Designing a minibinder against Taeniidae thioredoxin

The target is thioredoxin from Taeniidae.

Target sequence: MSGEPSTTAVRHVDAEGLKRVLGDNRLVVINFCAPWCGPCRLLAPKVEQLAKQHQDIIFVKVDIDECEEVSAQYNVSALPTLIAVRNGHIVGRVVGASEADLQQMVNANRDQC

Starting binder sequence: SLKEFILKIWAEYFTEPFWFFYRRYRRLKAKGEDSKEAKRLKKMMKEFLKMNKIYEEILKLLD

Computed backbone of the complex, before any changes:
Amino acid sequence: MSGEPSTTAVRHVDAEGLKRVLGDNRLVVINFCAPWCGPCRLLAPKVEQLAKQHQDIIFVKVDIDECEEVSAQYNVSALPTLIAVRNGHIVGRVVGASEADLQQMVNANRDQC
Amino acid sequence: SLKEFILKIWAEYFTEPFWFFYRRYRRLKAKGEDSKEAKRLKKMMKEFLKMNKIYEEILKLLD
């Protein structure tokens, strides 16, 4: 995946990479996307912004064309879909390119003490 | 808001049906890509891709 260093805080992972990331005890936000997905492109800058602002959270993206089994595992049927996972449990889900819903999911599930 | 409603419609009414057709097209292509159904699916997918520009224009009108 091409990109500039300052705009690549979101990690592009395959299924094996996702498994390794999910073994971490930090909150993981998974951005399910595809090259043909117009609304995915609209949301991408917000996801990068959040990834830069919340370095205690692991942000990854999964291309559903590369990792079809992963999208089925998480019941993803529309794009973008963002799923928050902590300690092996889904703690949030946003369907569609809503920046407000994404911000709310991150705020609700990050540590703020 | 109407803007966020349109964004959800875009995801559900474009990406979900496009992905459904895309998966079926890929499966047919793997078995034999010259079927009439495969050609129809490819044509429908091409028309669905044009919808991205339409949604972008609609969103501009909501600003």

All structures and binding effects described here, however plausible, are computed predictions rather than measurements.

Problem: What do F18L in the binder's first helix and L59Q in its second do?

Solution: The candidate is predicted to bind more weakly. F18 rests against target W36 and L59 grazes target L42, but the mutant cannot be placed reliably. Lost nonpolar contact at either site could be responsible.

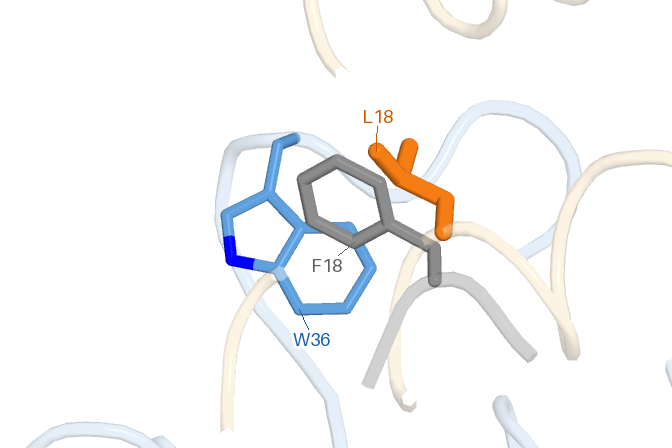
F18L near target W36, with the old side chain gray, the new one orange and target residues blue. These views use one predicted model apiece and draw its polar contacts as dashes; the text follows the consensus of the predictions, so the two can differ.

Problem: How does the binder respond to F18Q and Y22H in the first helix?

Solution: Predicted binding is far tighter. Q18 keeps the contact with target W36 and adds a hydrogen bond to its backbone. Position 22 moves from target D65 to W36, while binder R26 reaches D65. Polar groups may suit this loop, though the two mutations share the credit. This becomes the parent sequence.

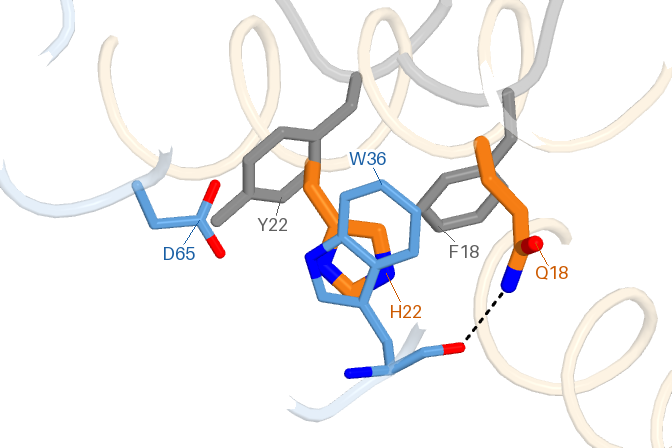
F18Q and Y22H with target W36 and D65.

Problem: What follows from R27K in the first helix and E56F in the second?

Solution: The pair is predicted to bind far more weakly. In the parent, R27 forms a salt bridge with target E68, and E56 with target R41. No dependable complex emerges. Lysine keeps its charge while phenylalanine has none, making E56F the likelier cause.

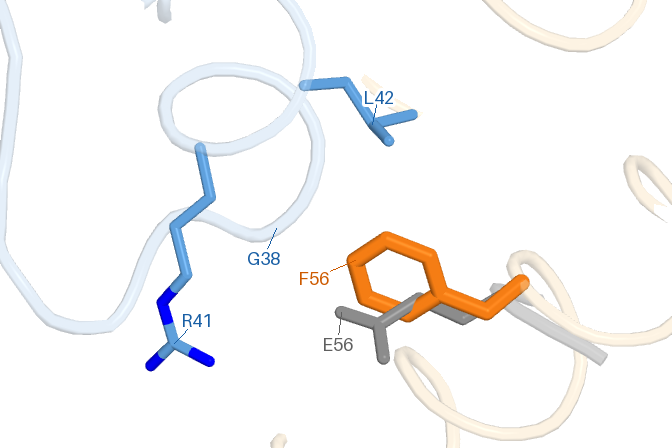
E56F beside target G38, R41 and L42.

Problem: What happens with W10A, T15M and N52S?

Solution: Much weaker binding is predicted, with no trustworthy placement. Binder W10 covers target G38, P39 and L42, while T15 and N52 hydrogen-bond to the backbone of target L79 and W36, respectively. Removing a ring, losing a hydroxyl and shortening a polar side chain could each contribute.

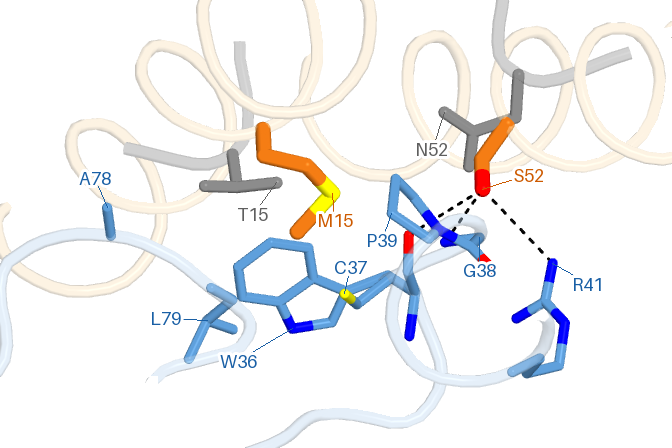
T15M and N52S near target W36, P39 and L79.

Problem: How does a candidate with R26I and N52M fare?

Solution: It is expected to bind far more weakly, and its position is uncertain. Binder R26 pairs with target D65 and E68, and N52 bonds to the target's W36 backbone. Neither hydrophobic replacement can supply those polar interactions.

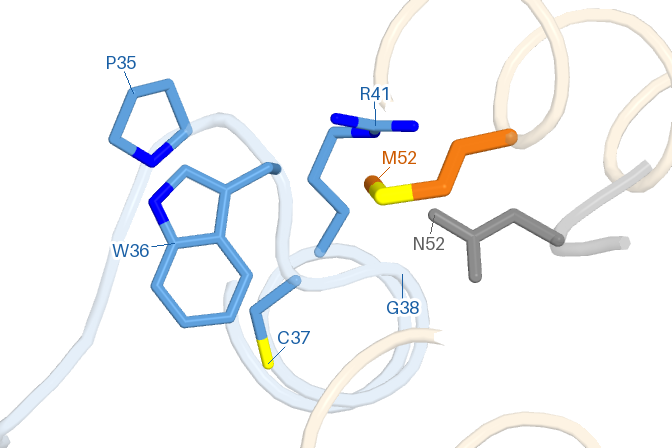
N52M near target W36, C37 and R41.

Problem: What does E56L do alone?

Solution: Predicted binding weakens sharply. Leucine gives up the salt bridge with target R41 and only brushes L42. Binder T15 also loses its hydrogen bond to target L79, suggesting that the charge pair helps seat the whole binder.

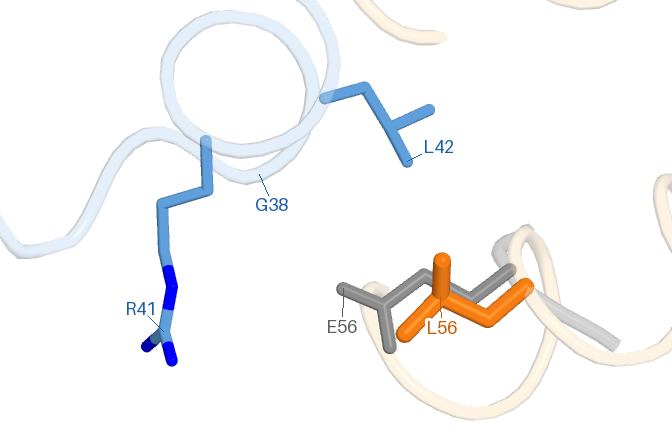
E56L with target R41 and L42.

Problem: What is the effect of W10Y, A11S and W19V in the first helix?

Solution: Predicted binding is essentially unchanged. Y10 loses target L42, S11 gains a hydrogen bond to the target's A97 backbone, and V19 retains target W36, I64, S77 and L79 while releasing S71 and V76. Gains and losses may cancel, and the parent stays.

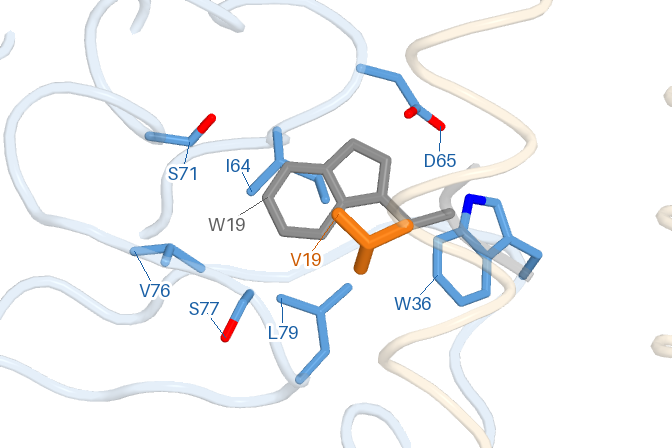
W19V among target W36, I64, S77 and L79.

Problem: What comes of E12I with R23K?

Solution: This candidate is predicted to bind more weakly. Position 12 keeps a faint contact with target A78 but leaves V95, and position 23 still skims target E68. Binder L7 loses target A97, though these small shifts offer no clear explanation.

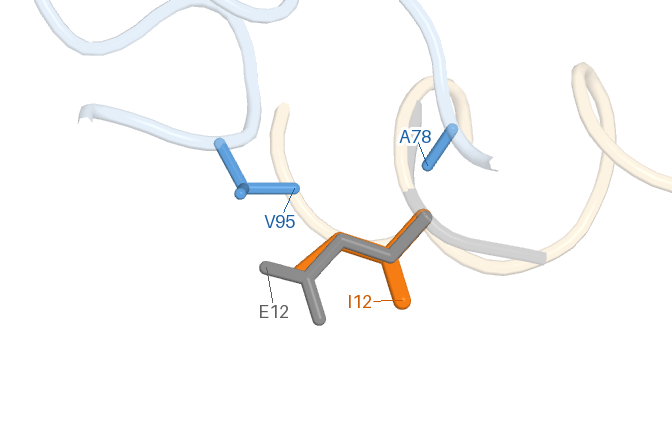
E12I beside target A78 and V95.

Problem: What about R23Y by itself?

Solution: A large loss in binding is predicted, with no reliable arrangement of the chains. Although R23 only grazes target E68, its positive charge may suit this acidic region better than a bulky, neutral ring.

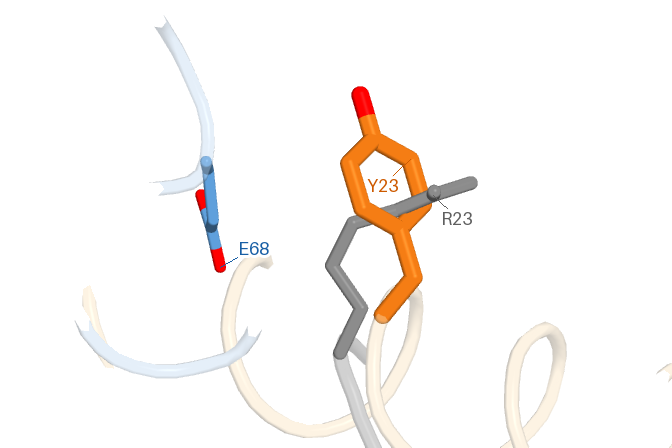
R23Y near target E68.

Problem: How do E16I, R23N and N52Y act together?

Solution: They are predicted to weaken binding greatly, leaving the complex unresolved. Binder E16 and R23 lightly touch target S77 and E68, and N52 bonds to the target's W36 backbone. Lost charge at 23 or crowding at 52 are plausible causes.

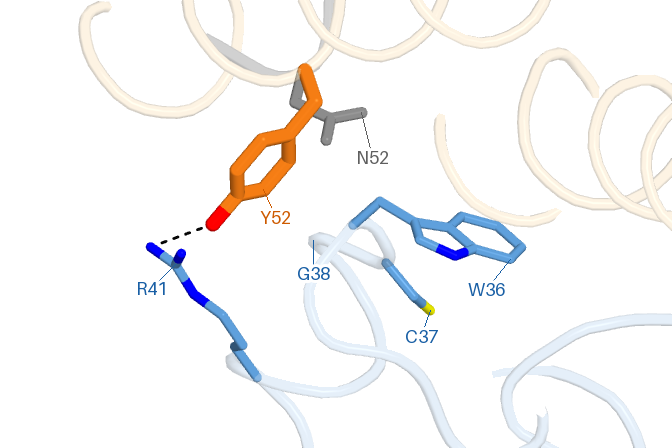
N52Y near target W36, G38 and R41.

Problem: What does the single mutation Q18A do?

Solution: The binder is predicted to bind far more weakly and finds no convincing position. Alanine is probably too short to replace glutamine's contact with target W36, and it has no side-chain hydrogen bond to offer.

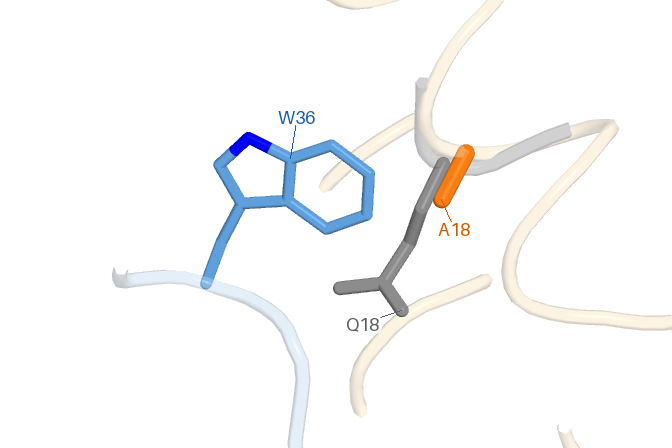
Q18A beside target W36.

Problem: What results from W10N, T15V and E56Q?

Solution: Predicted binding falls steeply, and no placement is dependable. The mutations remove the ring over target P39, the hydroxyl near target L79 and the charge facing target R41. Valine and glutamine roughly preserve shape but change the chemistry, though their individual effects are unknown.

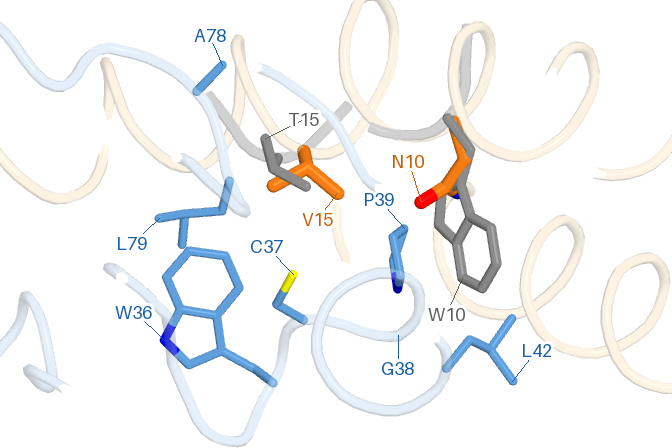
W10N and T15V near target P39, L42 and L79.

Problem: How does L7M with Q18G perform?

Solution: Far weaker binding is expected, without a credible complex. Binder L7 lies against target A97, and Q18 against target W36. Glycine removes a side chain and tends to loosen helices, so it may suffice to explain the loss, given Q18A.

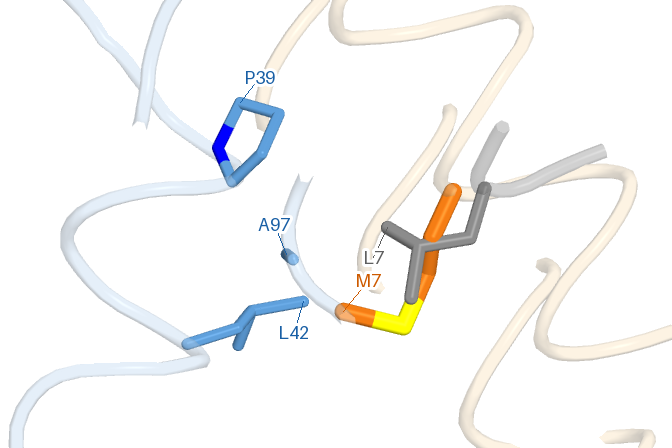
L7M near target P39, L42 and A97.

Problem: What happens when A11S and W19V accompany E16P?

Solution: The candidate is predicted to bind more tightly and becomes the parent sequence. S11 adds a hydrogen bond to the target's L79 backbone. P16 sits against target S77 and A78, where glutamate only skimmed S77, and V19 keeps target W36, I64 and L79. Binder Q18 loses its backbone hydrogen bond, so that bond appears dispensable. Proline often disrupts helices, but may fit this loop closely.

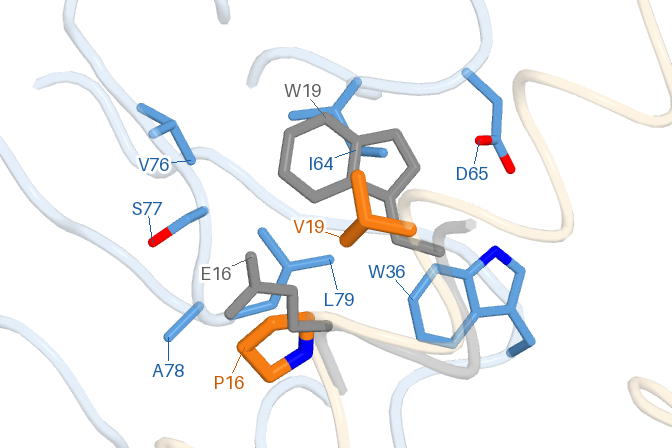
E16P and W19V with target W36, I64, S77, A78 and L79.

Problem: How does this parent respond to W10Y and E12K?

Solution: Its predicted binding weakens. Y10 keeps target P39 but loses G38, while K12 leaves target V95 and only grazes A78. A new salt bridge from binder K8 to target D101 apparently fails to compensate.

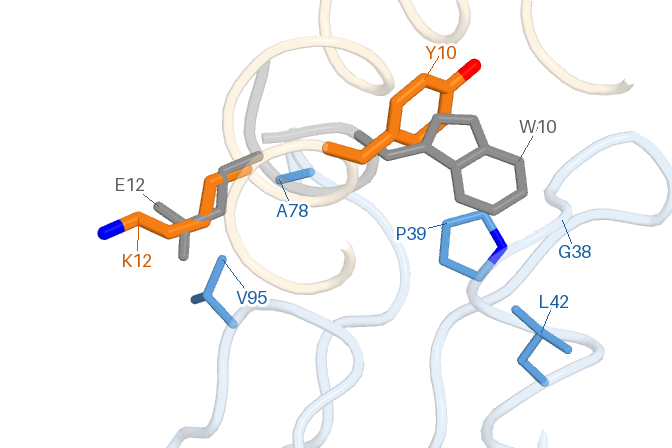
W10Y and E12K with target G38, P39, A78 and V95.

Problem: What do E12K, V19L and H22V do?

Solution: Much weaker binding is predicted, and the binder shifts. K12 loses target V95, L19 loses target I64, and V22 still touches target W36. Binder S11 and T15 both leave target P39, so disturbed seating may explain the drop.

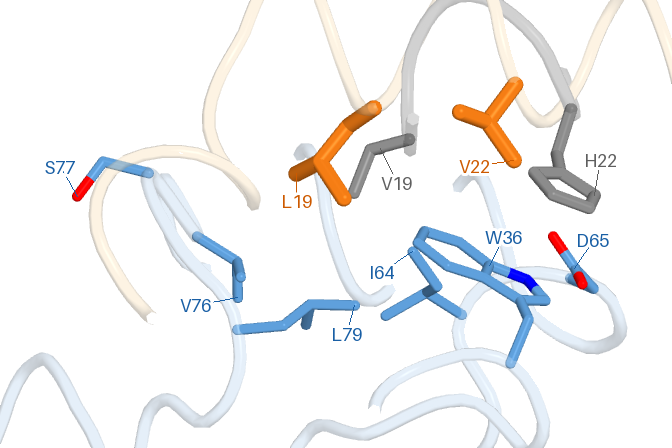
V19L and H22V near target W36, I64 and L79.

Problem: What does W10Y do on its own?

Solution: It is predicted to bind more weakly. Tyrosine keeps target P39 but loses G38, although binder L7 gains target P39 and L42. Tryptophan's broader ring probably covers this patch better, which may have masked a benefit from A11S and W19V earlier.

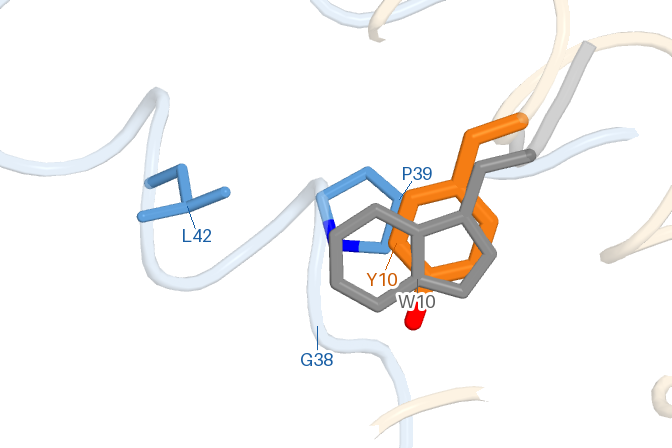
W10Y with target G38, P39 and L42.

Problem: What is the result of E12H, E56K and L59F?

Solution: Predicted binding is weaker. H12 adds a hydrogen bond to the target's V95 backbone and F59 settles against target L42, but K56 loses the salt bridge with target R41. The charge reversal probably outweighs the gains.

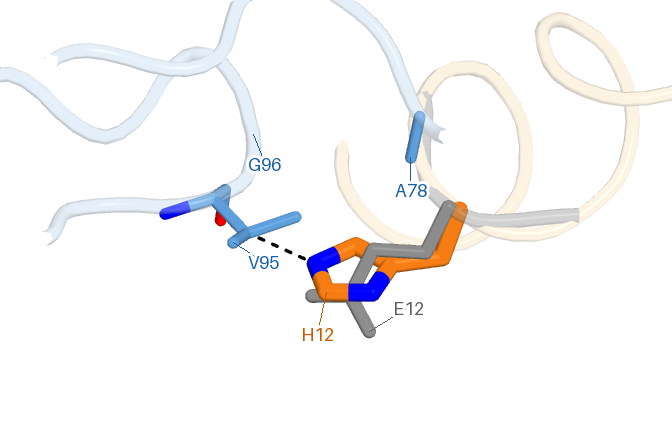
E12H near target A78, V95 and G96.

Problem: What does K3Y, near the start of the first helix, do?

Solution: The candidate is predicted to bind more tightly, and the mutation is kept. Lysine has no lasting target contact, whereas tyrosine brushes target L42, and binder L7 gains target P39. The ring may extend this nonpolar patch, though its own contact is slight.

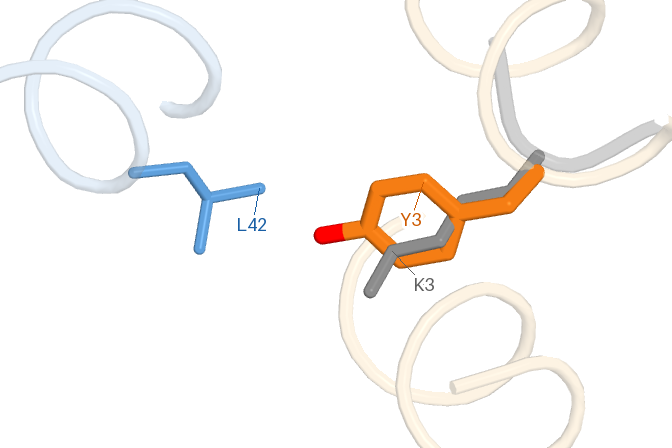
K3Y beside target L42.

The best design carries K3Y, A11S, E16P, F18Q, W19V and Y22H. It is predicted to bind far more tightly than the starting binder, with a confidently modelled interface.

Final binder sequence: SLYEFILKIWSEYFTPPQVFFHRRYRRLKAKGEDSKEAKRLKKMMKEFLKMNKIYEEILKLLD

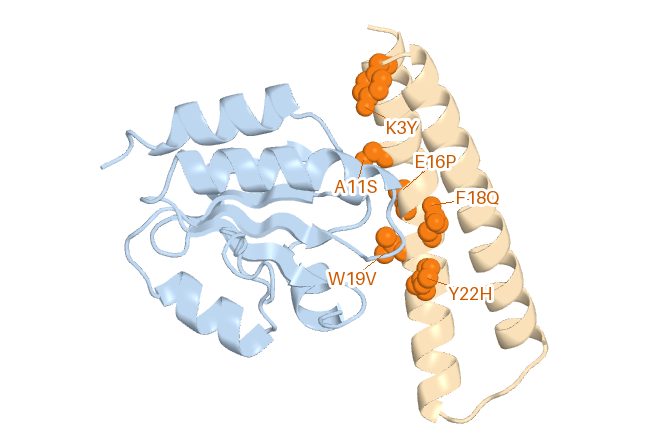
The final complex, with the target pale blue, the binder pale orange and side chains that differ from the start as orange spheres.

The predictions favor nonpolar cover around target P39, from binder L7 and a broad W10, with Y3 nearby at target L42. Small hydroxyl residues, S11 and T15, hydrogen-bond to the target's L79 backbone, and compact P16 fits against target S77 and A78. Target W36 is surrounded by binder Q18, V19, H22 and N52, which combine close contact with hydrogen bonding. Several of these preferences rest on combined mutations.

At the edges, the predictions favor complementary charges: binder R23, R26 and R27 facing the acidic patch of target D65 and E68, and binder E56 facing target R41. The clearest things to avoid are leucine at 56, tyrosine at 23 or 10, and alanine at 18, each of which weakens predicted binding on its own.